# Fitting a minibinder to an HPr phosphocarrier protein

The binder covers a largely helical surface of its target, an HPr family phosphocarrier protein from Opitutaceae, where exposed hydrophobic side chains are bordered by polar and charged ones.

Target sequence: MKTKIVRVPWPQGLHLLPAATIVRAAQRFRSSIHVRVGSRMSEATSILGLVVLCATLNTEVRIEIQGEDEREALHAVAACFESDPSTRP

Starting binder, 88 residues: SSRIARVLKTLIREIKALAKDGDPDIDPELVKKLIGIAEFVLRFIRDNPDPSEEEKERVEKIVEKSLKEIDKLLEKLLDKFLEKQEDN

The predicted pose of the binder on its target:
């Protein structure tokens, strides 16, 4: 199991577009991927689940990954938090 | 549940905002379908506010199935947006 803490970089928070980016990245892997904000958690493969986390700008998000490709999955999902898709509608 | 209802109301608002600009990459039929399913679930929850123990499993399955369909349609709706951003 691997975990990593990232911060939400988007001014509008974890809204539809960045959530879709995360889901696309997570779908490439066989690992079980979860995203946690405080006591709330979602599968990284659910756009609706990620939006419901209501993570705002600079909110700490914990990425939790378990599986045979967890190292690669962690890099791909964490990379989503380094781009800013909210500047592109 | 009230949490699911709040999520669906937020979803409808965000989908309408995406569709507002008339972006050619947004499929209006997908928007209509997404809103329709979300509104169905909202009405269904409102009409079944206190299900009996016998009804609880049925109600949960209907809501869960609908939410999974919403997720699938969201992925289709936003797929072209994501392709466009990757080509940047």
């Amino acid at each position: 199991m691997k975990t990593k803490i990232v911060r939400v970089p988007w001014p509008q928070g974890l809204h539809l577009l960045p959530a879709a980016t995360i889901v696309r990245a997570a779908q490439r892997f066989r690992s079980s991927i979860h995203v946690r904000v405080g006591s709330r958690m979602s599968e990284a493969t659910s756009i609706l689940g990620l939006v419901v986390l209501c993570a705002t700008l600079n909110t700490e998000v914990r990425i939790e990954i378990q599986g045979e490709d967890e190292r690669e999955a962690l890099h791909a999902v964490a990379a989503c938090f380094e781009s800013d898709p909210s500047t592109r509608p | 549940s009230s949490r699911i209802a709040r999520v669906l109301k937020t979803l409808i608002r965000e989908i309408k905002a995406l569709a507002k600009d008339g972006d050619p990459d947004i499929d209006p039929e997908l928007v209509k379908k997404l809103i329709g399913i979300a509104e169905f679930v909202l009405r269904f929850i409102r009409d079944n506010p206190d299900p009996s123990e016998e009804e609880k499993e049925r109600v949960e399955k209907i809501v869960e199935k609908s939410l999974k369909e919403i997720d699938k349609l969201l992925e289709k709706l936003l797929d072209k947006f994501l392709e466009k951003q990757e080509d940047n």

All structures and binding effects here are computed, not measured, and may be mistaken.

In the starting design, the binder's first helix lays V7 against target V52 and gathers L11, E14 and I15 around target L16. Its third helix covers target L48 with L67, I70 and L74, hydrogen-bonds through D71 to target S46 and the adjoining backbone, and runs on past target A20 and R24. Each trial mutates the current lead, meaning the best binder so far, and is judged against it.

## The third helix and the loops

Is binding better after E75H, or not? Better, yes, and by a wide predicted margin. The glutamate on the binder's third helix hydrogen-bonds to target Q27, whereas histidine bonds to the backbone of target T45 and rests against target I47. Elsewhere, binder I4 meets target V52 and binder F81 leaves target L17. A ring that offers both a hydrogen bond and a flat face plausibly suits this border between polar and hydrophobic surface. E75H is carried forward.

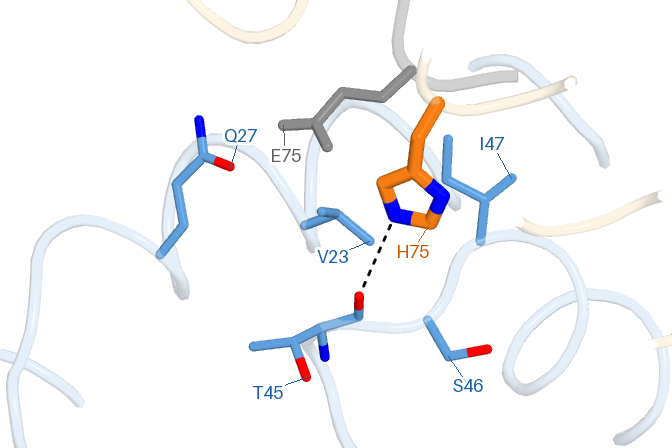
E75H near target Q27, T45 and I47, with the old side chain in gray, the new one in orange and target residues in blue. The close-ups each come from a single predicted structure, whose polar contacts are dashed; some don't hold up in repeat predictions, and the text doesn't count them.

Does D23Q undermine what the current lead already does well? Yes, it is predicted to undermine it severely. D23 sits in a binder loop with no lasting hold on the target, and the glutamine variant cannot be placed reliably. The contacts do not explain the loss, though aspartate often steadies a loop by bonding to nearby backbone.

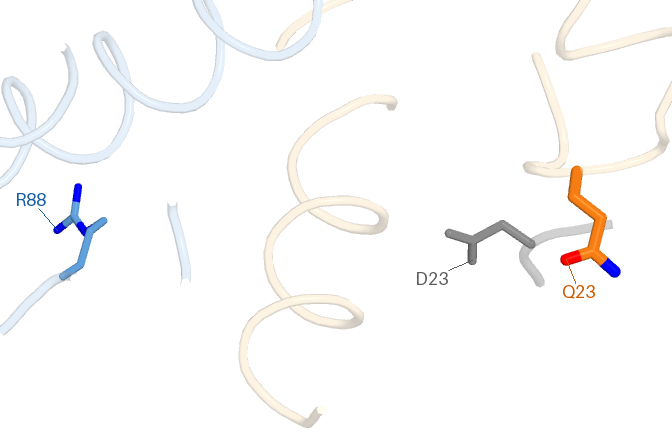
D23Q, shown with target R88.

Can you say whether the binder attaches better after Q85V? No, it is expected to attach less well. In the current lead, Q85 in the binder's tail lies against target R28, while valine finds no regular partner. A short, branched, nonpolar side chain probably lacks the reach and polarity for this exposed edge.

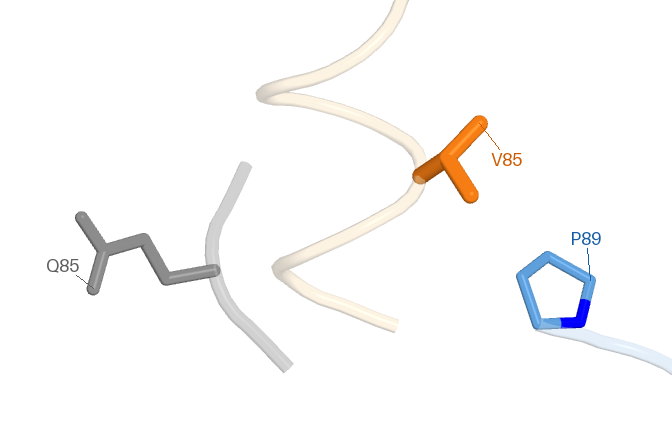
Q85V with target P89, the old binder laid onto the new pose.

Were the binder to carry L82M, how would it fare? Likely on par with the current lead, by prediction. Near the end of the third helix, leucine touches target V23 and R24 and makes a backbone hydrogen bond to target Q27. Methionine touches target A20 and R24 instead, and binder F81 regains target L17. This looks like an even trade between hydrophobic side chains of similar size, and leucine stays.

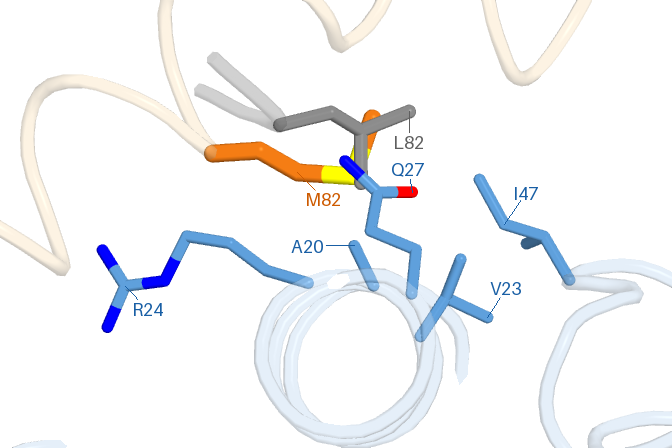
L82M among target A20, V23, R24 and Q27.

## The first helix and the loop after it

Does L18V+D23E improve binding, or not? It does not; predicted binding is far worse. Binder L18 only grazes target L16, and the shorter valine loses that touch, while position 23 stays free of the target with either acid. Binder I4 also leaves target V52, although the backbone of binder L82 gains a bond to target R24. Valine's poor fit in helices or a disturbed loop could be responsible, but the trial cannot separate them.

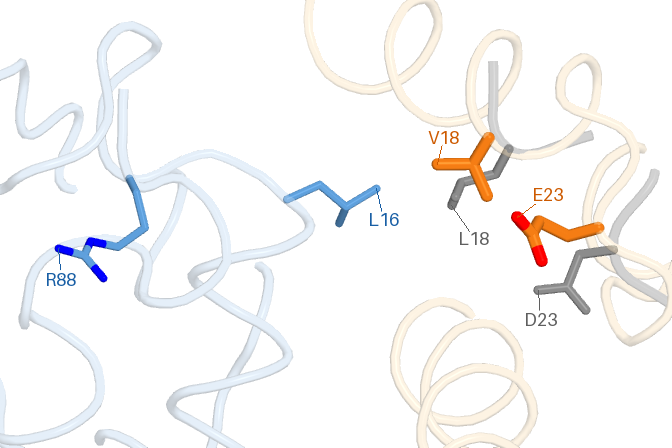
L18V+D23E, shown with target L16 and R88.

Would D23G undercut the strengths of the current lead? Yes, and heavily, in the prediction. The binder's loop aspartate has no stable target contact to lose, yet with glycine no dependable bound arrangement emerges. Every replacement tried here, including the one that keeps the charge, accompanies a large loss, which suggests that aspartate's particular geometry supports the binder's own shape.

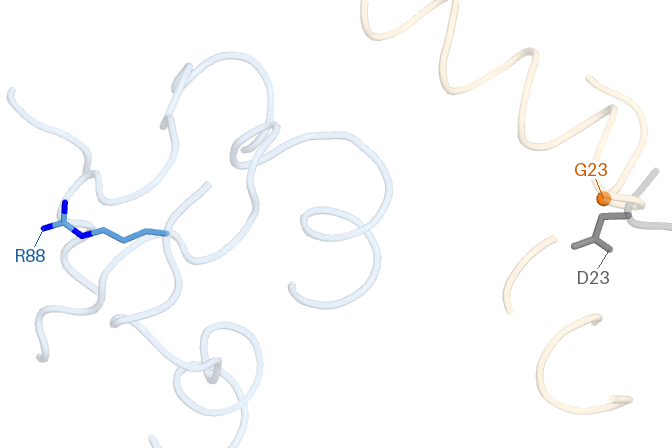
D23G, shown with target R88.

After R3F+E14D, would you say the binder attaches better than before? No, its modelled attachment is much poorer. On the first helix, R3 lies against target R40 and C54 and bonds to the backbone of target V52. Binder E14 hydrogen-bonds to target H15 and the backbone of target L16. The double mutant has no trustworthy placement, so its new contacts are unknown, and neither mutation can be blamed alone.

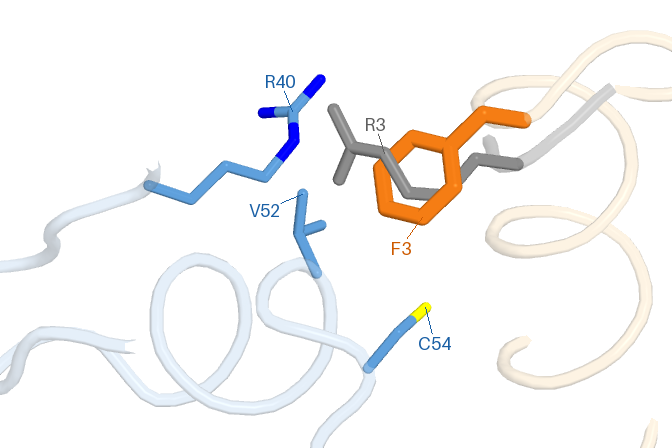
R3F beside target R40, V52 and C54.

## The hydrophobic face and its rim

How would a binder carrying L11W fare against the target? The prediction puts it far below the current lead. Both leucine and tryptophan at this first-helix position contact target L16, but with tryptophan the binder shifts and its I4 loses target V52. The large ring system probably needs more room than the site offers, so the whole helix moves to accommodate it.

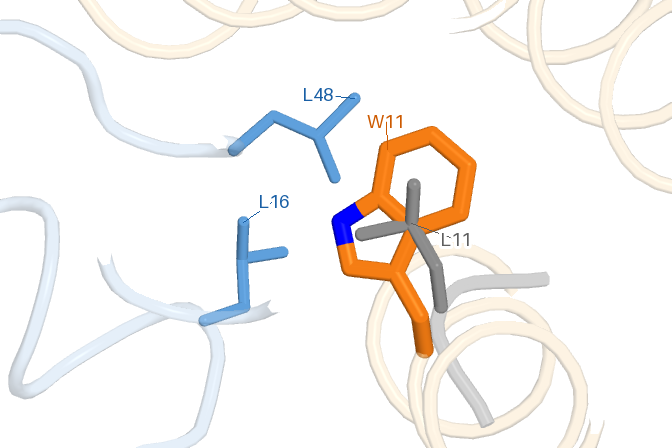
L11W with target L16 and L48.

Is binding better with F81D, or not? Not better: it is computed to be far worse. In the current lead, F81 on the third helix spreads over target A20, T21 and R24, and its backbone bonds to that arginine. Aspartate might seem a natural partner for arginine, but the variant has no convincing position on the target. The likely lesson is that a small charged group cannot replace the broad cover of the ring.

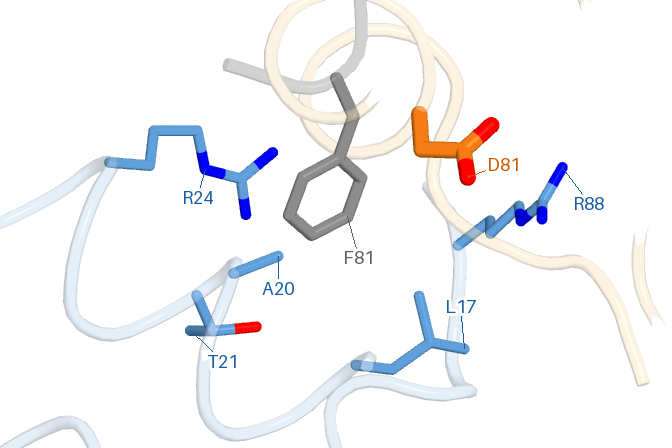
F81D near target A20, T21 and R24, the variant laid onto the earlier design's pose.

Does V7A+E14D undermine what the current lead does well? No, it is predicted to build on it. Binder V7 touches target V52, whereas alanine nestles against both V51 and V52 of the target. Binder D14 keeps the glutamate's hydrogen bonds to target H15 and the backbone of target L16, and still leans on that leucine. Shorter side chains may let the first helix sit closer, though neither mutation is tested alone. Both are carried forward with E75H. Since E14D is acceptable here, suspicion for the earlier R3F+E14D loss moves toward R3F.

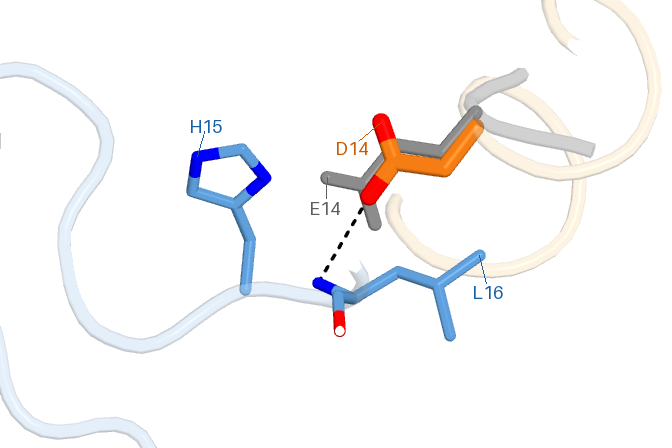
E14D beside target H15 and L16.

## The third helix and the ends of the first

Can you tell whether L78M+L82F makes the binder attach better? No, predicted attachment is about as before. Binder L78 touches target L16, and methionine extends that to target A20 and I47. At binder position 82, phenylalanine gives up target V23 and Q27 to lie across target L17, A20, T21 and R24. Its neighbor F81 moves from target A20 and T21 to target L17, while binder E86 gains a salt bridge to target R24. Gains and losses appear to cancel, and the pair is not kept.

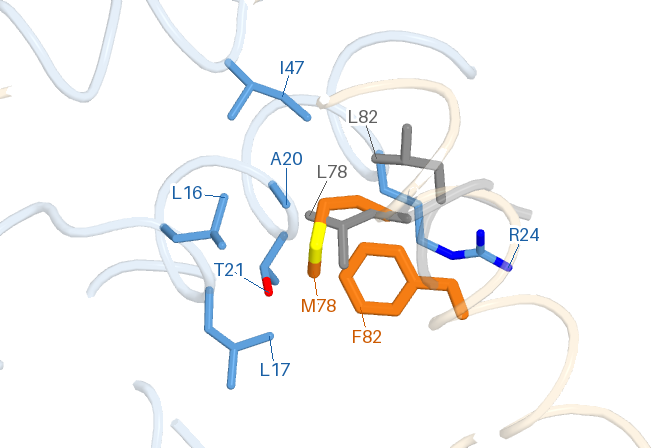
L78M+L82F with target L16, A20, R24 and I47, the old binder laid onto the new pose.

Were the binder to carry L67A+L82F, how would it compare with the current lead? It is expected to do far worse. Binder L67 sits against target L48, which alanine scarcely reaches. Binder F82 takes up target A20 and R24, and binder F81 again loses target A20 and T21. Uncovering a hydrophobic target side chain is a plausible cost, but this trial alone cannot divide the loss between the mutations.

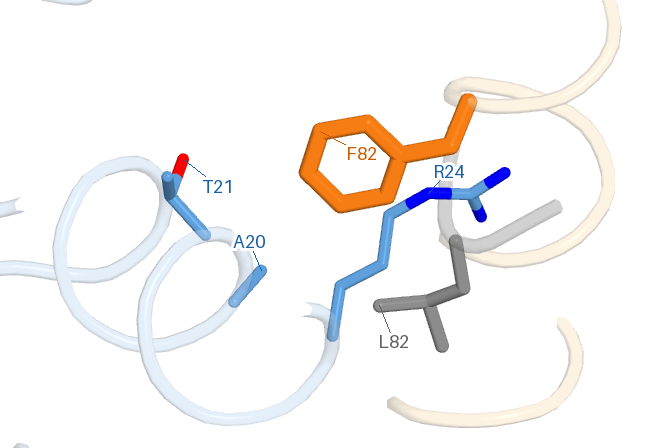
L82F with target A20, T21 and R24, the old binder overlaid on the new pose.

Is binding improved by R3Y+L18Y, or not? It is not; the modelled result is much worse. Binder Y3 keeps the arginine's contacts with target R40 and C54 and adds target V52, while binder Y18 loses the leucine's faint touch on target L16. Binder A7 slips off target V51 and binder F81 off target A20 and T21, despite gains at binder H75 and L78. Removing a positive charge beside target R40 sounds helpful, but any benefit seems outweighed by changes in how the binder sits.

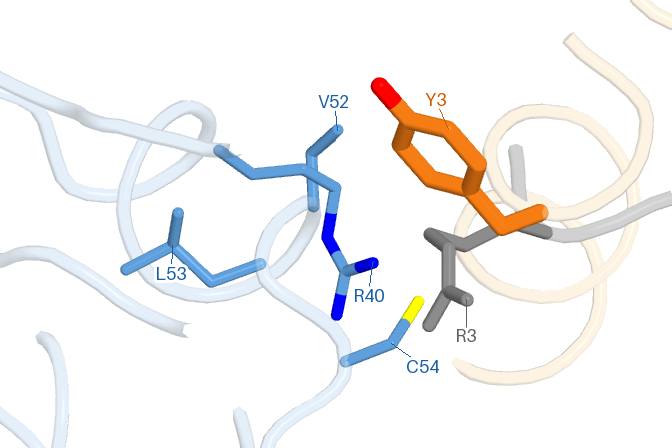
R3Y among target R40, V52, L53 and C54.

Does L82F by itself erode what the current lead does well? Yes, predicted binding is worse. Phenylalanine trades the leucine's contacts with target V23 and Q27 for target A20 and a backbone bond to target R24. Binder F81 loses those same interactions, along with target T21, so the adjacent rings seem to compete for one patch. New polar contacts from binder H75 and E86 do not make up the difference. Against this baseline, L78M appears to have offset the cost earlier, and L67A to have deepened it.

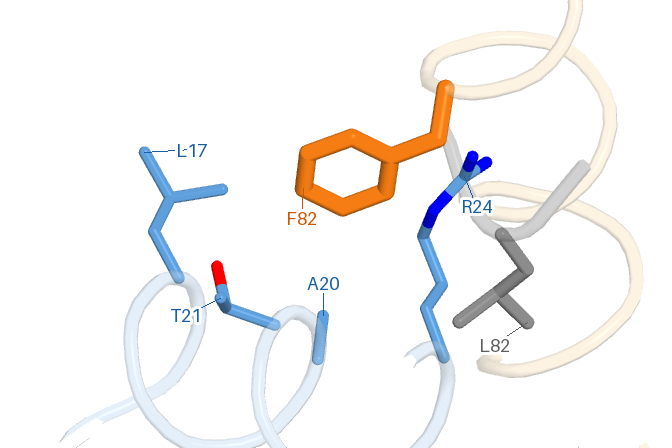
L82F near target L17, A20, T21 and R24, the old binder laid onto the new pose.

Would you expect the binder to attach better after R3Y+L82F? No, it is computed to attach far less well. Binder Y3 touches target R40 and C54 as arginine does, while binder F82 settles on target A20 and R24 and binder F81 again leaves its patch. The loss exceeds that of L82F alone, which implicates the tyrosine, although its contacts do not show why.

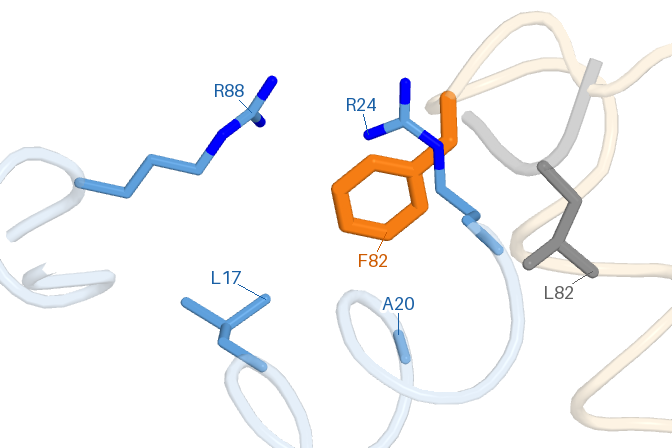
L82F with target L17, A20, R24 and R88, the old binder overlaid on the new pose.

If the binder carried L18Y+D21E, how would it fare? About level with the current lead, the prediction says. Late in the first helix, Y18 exchanges a light touch on target L16 for contact with target L17. Binder E21 forms a salt bridge with target R88, where the shorter aspartate has no lasting partner. Binder L78 and F81 also gain target A20 and L17, respectively. Exposed contacts may repay little more than the cost of shedding water and fixing flexible side chains in place. Neither mutation is kept.

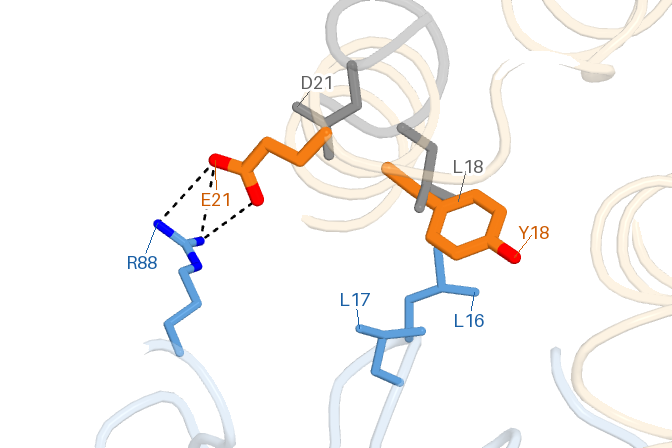
L18Y+D21E with target L16, L17 and R88.

Is binding better after R3F+L82F, or not? Not; it is predicted to be far worse. Binder F3 retains contact with target R40 and C54, and binder F82 covers target L17, A20 and R24, while binder F81 loses target A20 and T21. Like tyrosine, phenylalanine at position 3 adds to the cost of L82F. Arginine's flexibility or its affinity for water may suit this edge better than a rigid ring.

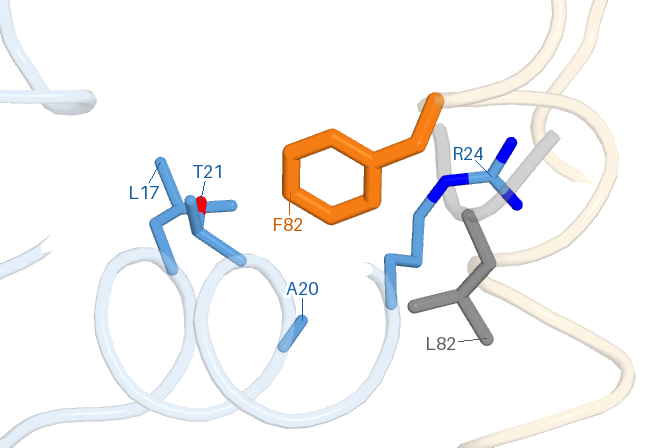
L82F beside target L17, A20, T21 and R24, the old binder laid onto the new pose.

## The whole interface

The best design overall is V7A+E14D+E75H. It is predicted to bind far better than the start, and its interface is modelled with confidence.

Final sequence: SSRIARALKTLIRDIKALAKDGDPDIDPELVKKLIGIAEFVLRFIRDNPDPSEEEKERVEKIVEKSLKEIDKLLHKLLDKFLEKQEDN

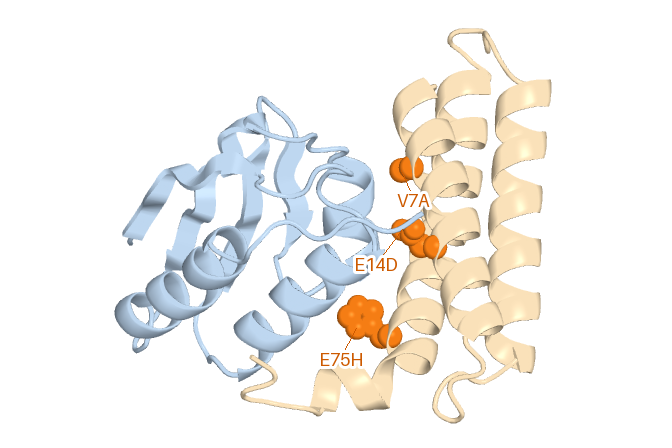
The final complex, with the target in pale blue, the binder in pale orange and the side chains of V7A+E14D+E75H as orange spheres.

The predictions favor a binder that covers the target's hydrophobic face with aliphatic side chains: A7 against target V51 and V52, L11 and L78 against target L16, and L67, I70 and L74 around target L48. Beside these, they favor compact polar residues that reach the target's backbone: D14 at target H15 and L16, D71 along target S46 to L48, and H75 at target I47. Histidine 75 is the only gain traced to a single mutation. A7 and D14 are supported as a pair, and binder positions 70, 71 and 74 are untested.

At the edges, the predictions favor an aromatic F81 over target A20, T21 and R24, with leucine or methionine next to it at 82. They also favor keeping binder R3, despite the like charge nearby, and binder D23, despite its lack of a steady target partner. They disfavor tryptophan at binder position 11, aspartate at 81, valine at 85 and phenylalanine alone at 82, and, on the evidence of paired mutations, rings at 3 and alanine at 67. Above all, they favor side chains that fit without displacing a well-seated neighbor.